# Fitting a minibinder to an archaeal DinB protein

The surface this binder covers, on a DinB family protein from a Thorarchaeota archaeon, combines a short loop with a helical patch rich in methionines and aromatic residues. The 88-residue minibinder meets it with two strands and a C-terminal loop.

Target sequence: MVTIASVLLDGFTHEAKQVRVVIEATQGVDPKFQAKQGMRTLVQLSNHLAQSPQMDLAVLLGEIAKPEQAQAMEKKLNRDSLPDILKVFDQGVDSVSKYVKKLTDKEILDPKVKPFYEQGPPKRWVDYLQELTTHMAMHKMQLWMYLKLAGKQVDMMTYYGVKH

Starting binder: MSEKELLKKFLRDMLNFTQNMKKISNGKILQIKFAAELIDKEDGKFGVFVHFIVVDPEVKVEEIREEMKRQLRELGIELIGEIEVIEI

Every structure and binding effect here is a computational call from a predicted interface, not a measurement. Each variant is built on, and compared with, the incumbent, the best design so far. Mutations are always in the binder.

## The C-terminal loop and the strand face

The first variant pairs Glu78 to Trp with Glu84 to Leu, and the prediction is strongly unfavorable. The glutamates form salt bridges with target Lys36 and Lys148, respectively. Neither replacement can pair with a charge, which may be why the model no longer places the binder reliably.

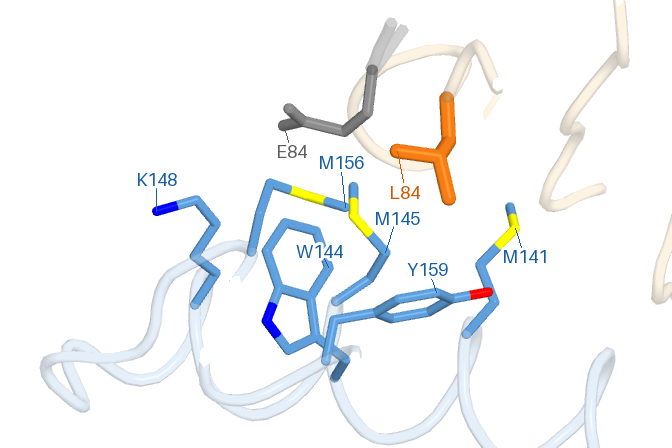
Glu84 to Leu near target Trp144, Met145 and Lys148, with the old side chain gray, the new one orange and target residues blue. Only one of the repeated predictions is pictured each time, with dashes for its possible hydrogen bonds; only those that persist from model to model count as bonds in the text.

Changing Lys33 to Leu and Ile86 to Leu increases predicted affinity. On the first strand, Leu33 only grazes the target, as the lysine did, though a hydrocarbon plausibly suits nearby target Met141 better. Loop position 86 trades target Met156 for Tyr160, and binder Phe49 gains contact with Met141. This variant becomes the incumbent.

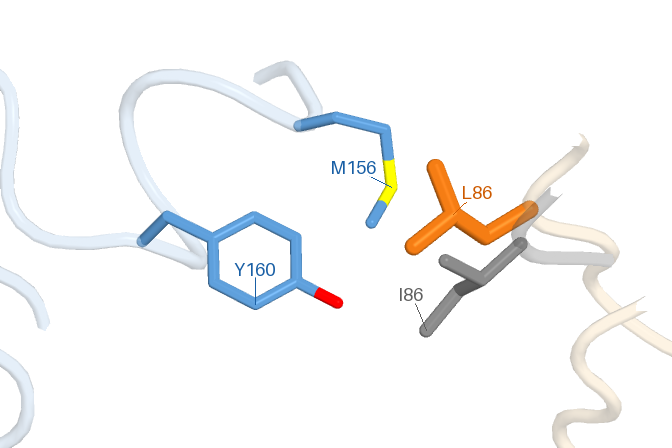
Ile86 to Leu beside target Met156 and Tyr160.

Where Phe49 to Leu and Ile80 to Val are made, predicted affinity slips. From the second strand, Phe49 spans target Ala35, Met39, Met141, Gln142, Met145 and Tyr146; leucine reaches only Met145. Val80 keeps the isoleucine's partners, so losing the broad aromatic ring is the likelier cause.

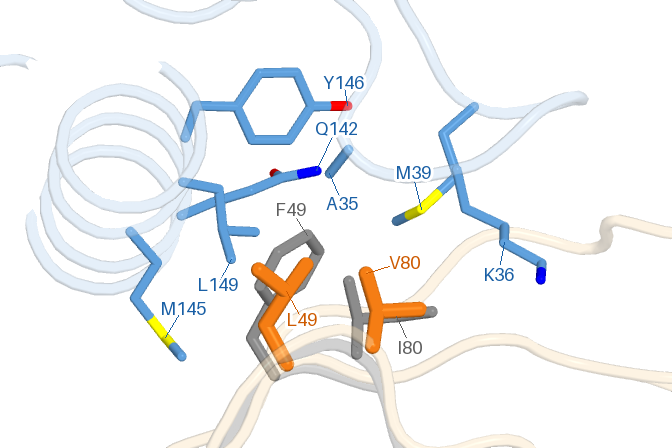
Phe49 to Leu and Ile80 to Val among target Ala35, Lys36, Met39, Gln142, Met145 and Tyr146.

Under Ile80 to Leu and Glu84 to Val, modelled affinity goes down sharply. Ile80 rests against target Ala35, Lys36 and Met39, while Glu84 lies along target Trp144 and Met145 and pairs with Lys148. The variant has no dependable docked structure; altered branching at 80 or lost charge at 84 could be responsible.

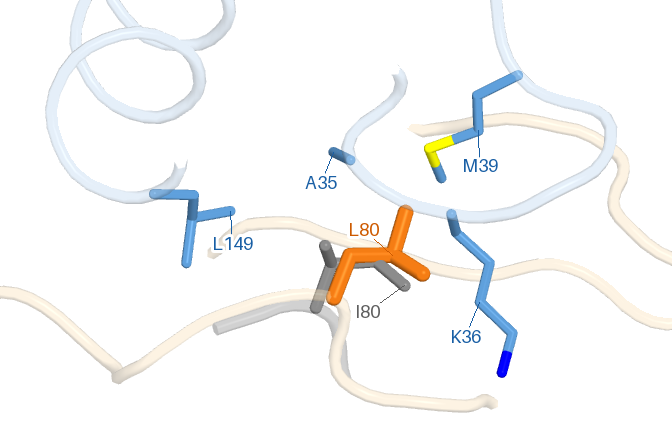
Ile80 to Leu, overlaid on the earlier pose, near target Ala35, Lys36 and Met39.

Following Ala35 to Leu and Glu84 to Gln, predicted affinity falls far below the incumbent's. Binder Ala35, on the first strand, sits against target Gln142, where leucine may not fit. Glutamine keeps glutamate's shape but not its charge. The binder's placement becomes uncertain, leaving the two effects unresolved.

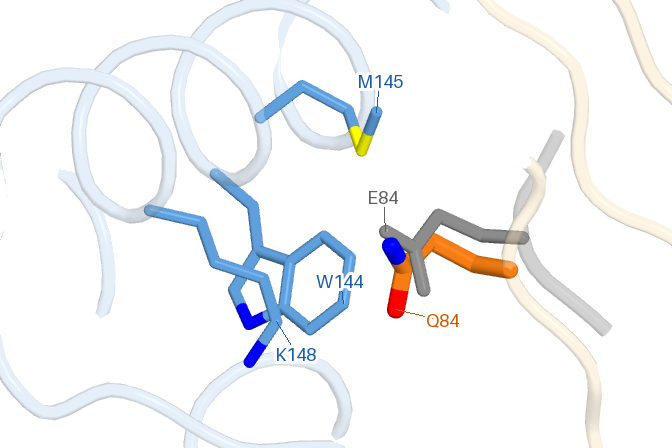
Glu84 to Gln beside target Trp144, Met145 and Lys148.

## The strands opposite the target loop

For Phe34 to Tyr with Glu37 to Trp, the computed effect is heavily unfavorable. Phe34 only skims target Met138 and Met141. Its strand neighbor Glu37 leans on target Met39 and Arg40, forms a salt bridge with Arg40, and hydrogen bonds to that residue's backbone and to Gln142. Tryptophan cannot reproduce this network, and no clear binding mode emerges.

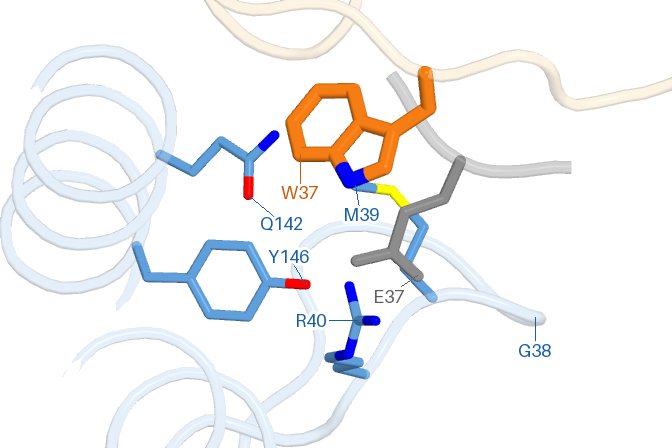
Glu37 to Trp near target Met39, Arg40 and Gln142.

Combining Leu7 to Lys with Phe49 to Val greatly decreases predicted affinity, and the model cannot settle on a complex. Valine is probably too small to cover the ring's patch. Leu7, in the first helix, has no consistent target contact, but a charge there could disturb the binder's fold.

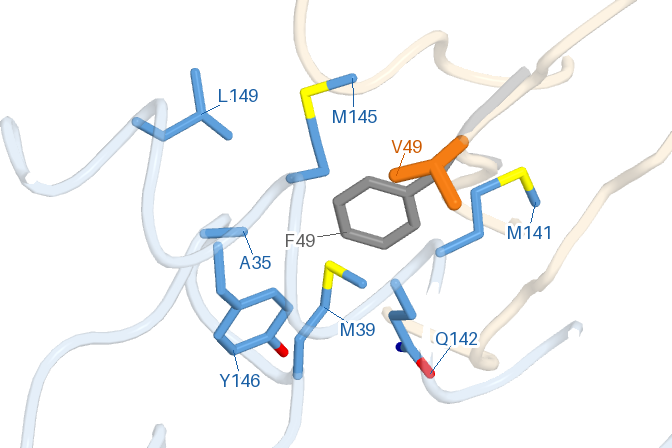
Phe49 to Val among target Ala35, Met39, Met141, Gln142, Met145 and Tyr146.

Where Glu37 to Lys joins Leu86 to Tyr, expected affinity plunges. Lysine puts a positive charge where glutamate paired with target Arg40, and tyrosine adds bulk where leucine met target Tyr160. Repulsion is a reasonable guess, but the docking is too uncertain to show it.

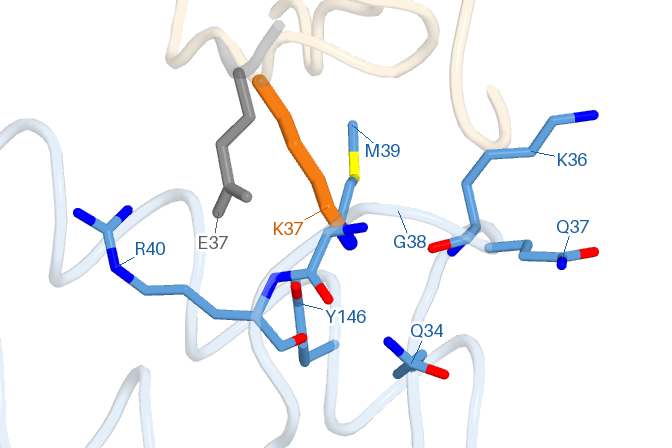
Glu37 to Lys, overlaid on the earlier pose, near target Met39 and Arg40.

## The second strand and the tail

Under Lys4 to Phe and His51 to Gly, predicted affinity goes up substantially. Phe4, in the first helix, only brushes target Gln119, where lysine had no lasting contact. His51 lay against target Met141 and Tyr159; glycine retains just a light touch on Met141 and Met145.

The tail's contacts also change. Leu86 now rests on target Tyr159 instead of Tyr160 and hydrogen bonds to Tyr160 through its backbone, while Ile88 settles against that ring. Phe49 loses contact with Met141. Removing the histidine may make room for the tail, though neither mutation is tested alone. Both carry forward.

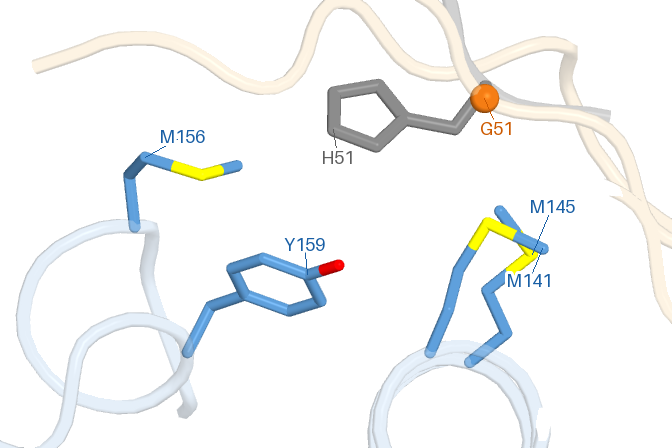
His51 to Gly near target Met141, Met145, Met156 and Tyr159.

Following Leu38 to Tyr and Ile80 to Val, modelled affinity decreases steeply and the binder's position becomes unreliable. Leu38, on the first strand, hardly reaches target Gly38, while Ile80 contacts target Lys36 and Met39. Val80 kept those contacts in an earlier variant, so suspicion leans toward the bulkier tyrosine.

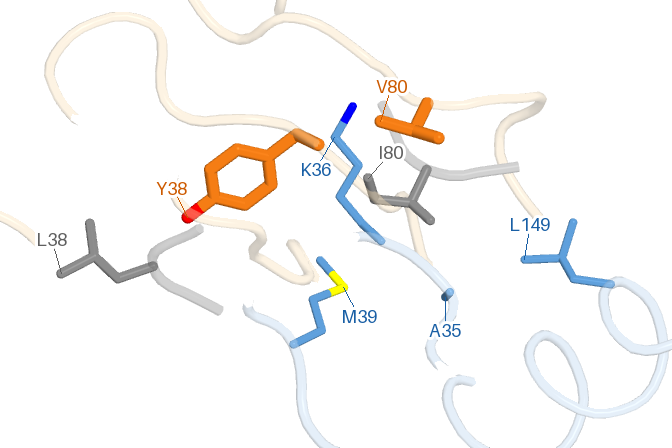
Ile80 to Val and Leu38 to Tyr, overlaid on the earlier pose, with target Ala35, Lys36 and Met39.

For Glu87 to Asn with Ile88 to Pro, the prediction is favorable. Position 87 still skims target Met156 and Tyr160, and position 88 still lies against Tyr160, so the contacts do not explain the gain. Proline may stiffen the tail. This is the new incumbent.

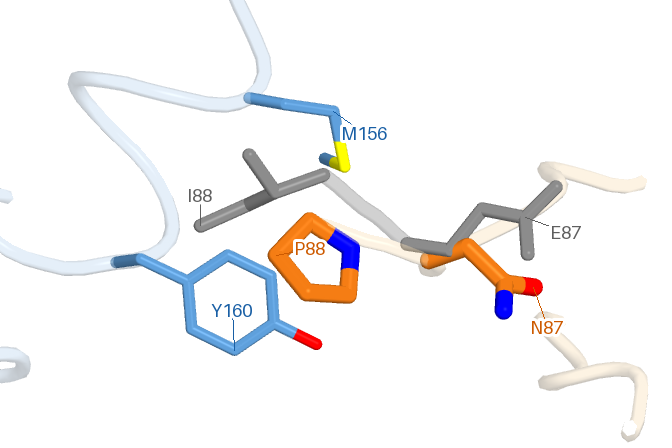
Ile88 to Pro and Glu87 to Asn beside target Met156 and Tyr160.

Changing Glu84 to Met and Pro88 to Tyr decreases predicted affinity. Methionine keeps contact with target Trp144 and Met145 but forfeits the Lys148 salt bridge. Tyr88 reaches target Met156 as well as Tyr160, which apparently does not offset the lost charge or the lost proline.

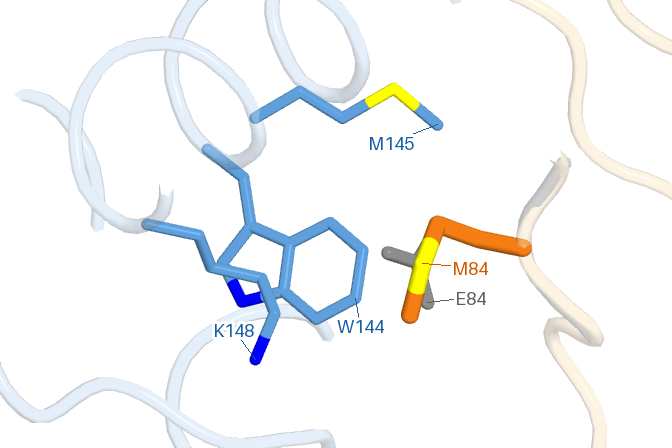
Glu84 to Met beside target Trp144, Met145 and Lys148.

## Across the strands and the adjoining loop

Where Glu37 to Arg and Glu82 to Leu are made, computed affinity drops sharply, with no trustworthy complex to inspect. Loop residue Glu82 is only at the fringe of target Met145. The stronger suspect is position 37, where arginine replaces the acidic partner of target Arg40 with a like charge.

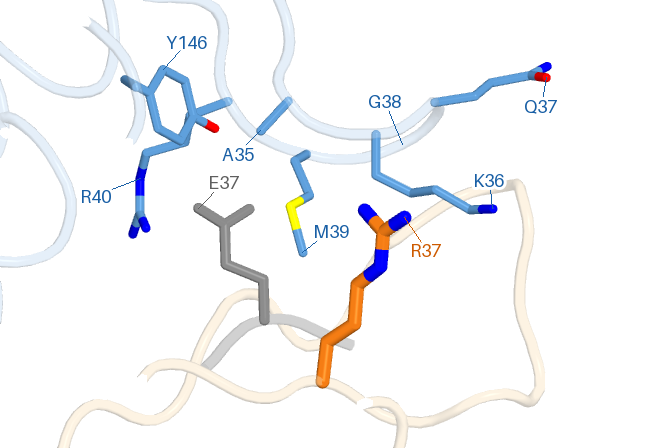
Glu37 to Arg, overlaid on the earlier pose, near target Lys36, Met39 and Arg40.

Under Leu33 to Met and Glu37 to Ile, predicted affinity goes far down. By now Leu33 nestles against target Ala137, Met138 and Met141; methionine misses Met138. Ile37 keeps target Met39 but loses the salt bridge and hydrogen bonds. Binder Ile39 also lets go of target Met39, and Ile80 of target Lys36, suggesting that Glu37 helps hold this whole edge in place.

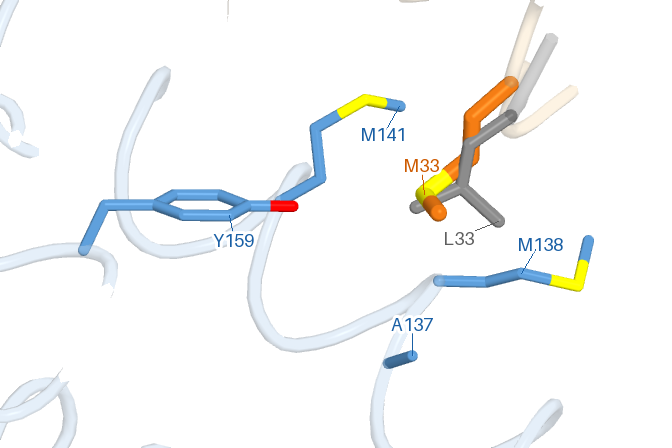
Leu33 to Met beside target Ala137, Met138 and Met141.

Following Gly51 to Glu and Ile53 to Val, expected affinity decreases greatly. Glu51 gains contact with target Met141 and Tyr159, even hydrogen bonding to the latter. But Val53, on the same strand, loses isoleucine's faint touch on target Tyr160, and Leu86 loses its backbone hydrogen bond to that residue. As with histidine, a side chain at 51 seems to compete with the tail.

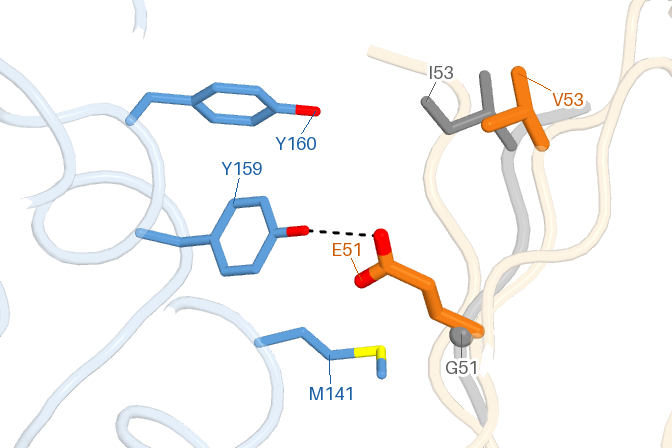
Gly51 to Glu and Ile53 to Val near target Met141, Tyr159 and Tyr160.

For Leu33 to Asp with Glu84 to Ile, the modelled effect is unfavorable. Aspartate brings charge to a nonpolar patch, keeping target Met141 but losing Ala137 and Met138. Ile84 still meets target Trp144 and Met145, without the Lys148 salt bridge. Either loss could account for the decline.

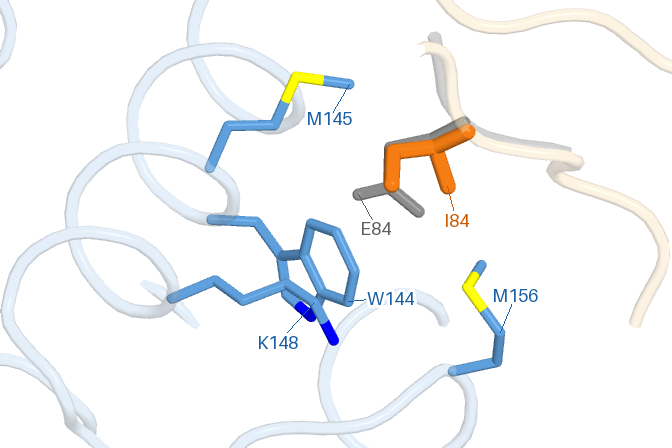
Glu84 to Ile beside target Trp144, Met145 and Lys148.

Pairing Gly81 to Ile with Leu86 to Glu greatly decreases predicted affinity and leaves the docking unresolved. Gly81 sits just within reach of target Leu149, and isoleucine may crowd or strain the loop. Glutamate is probably a poor match for target Met141 and Tyr159, the hydrophobic surface Leu86 covers.

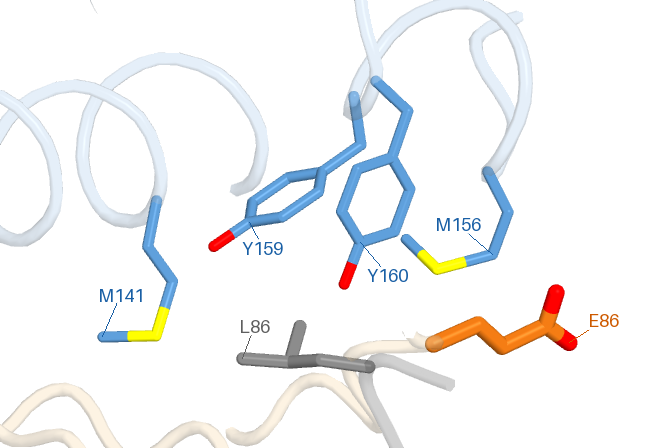
Leu86 to Glu, overlaid on the earlier pose, near target Met141, Tyr159 and Tyr160.

## What this surface wants

The best design carries Lys4 to Phe, Lys33 to Leu, His51 to Gly, Ile86 to Leu, Glu87 to Asn and Ile88 to Pro. It is predicted to bind far better than the start, with a confidently modelled interface.

Final binder: MSEFELLKKFLRDMLNFTQNMKKISNGKILQILFAAELIDKEDGKFGVFVGFIVVDPEVKVEEIREEMKRQLRELGIELIGEIEVLNP

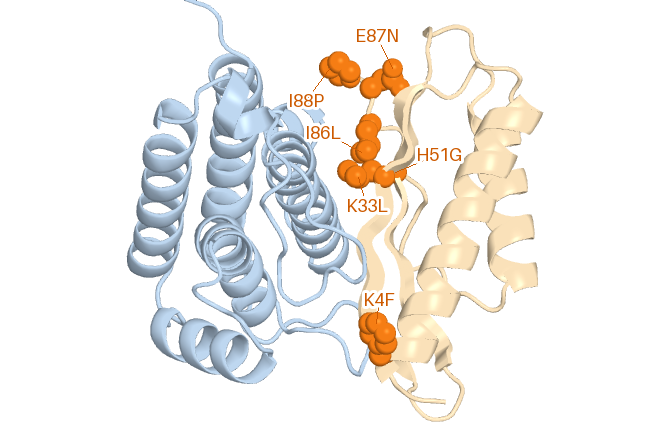
The final complex, with the target pale blue, the binder pale orange and side chains that differ from the start as orange spheres.

Because the mutations come in pairs, each position's preference is an inference. The predictions favor acidic binder residues opposite the target's positive charges: Glu37 at Arg40, Glu84 at Lys148 and, on thinner evidence, Glu78 at Lys36. Between them, they favor a broad aromatic Phe49, a small Ala35 against target Gln142, and aliphatic Ile39 and Ile80 along the target loop. Leu33 suits the nonpolar patch around target Met138.

Near target Tyr159 and Tyr160, the predictions favor open space at binder position 51, with Leu86 and Pro88 lying against the rings. They disfavor neutralizing or reversing the paired glutamates, shrinking Phe49, placing acids at 33 or 86, and refilling position 51, even with a side chain that makes new contacts.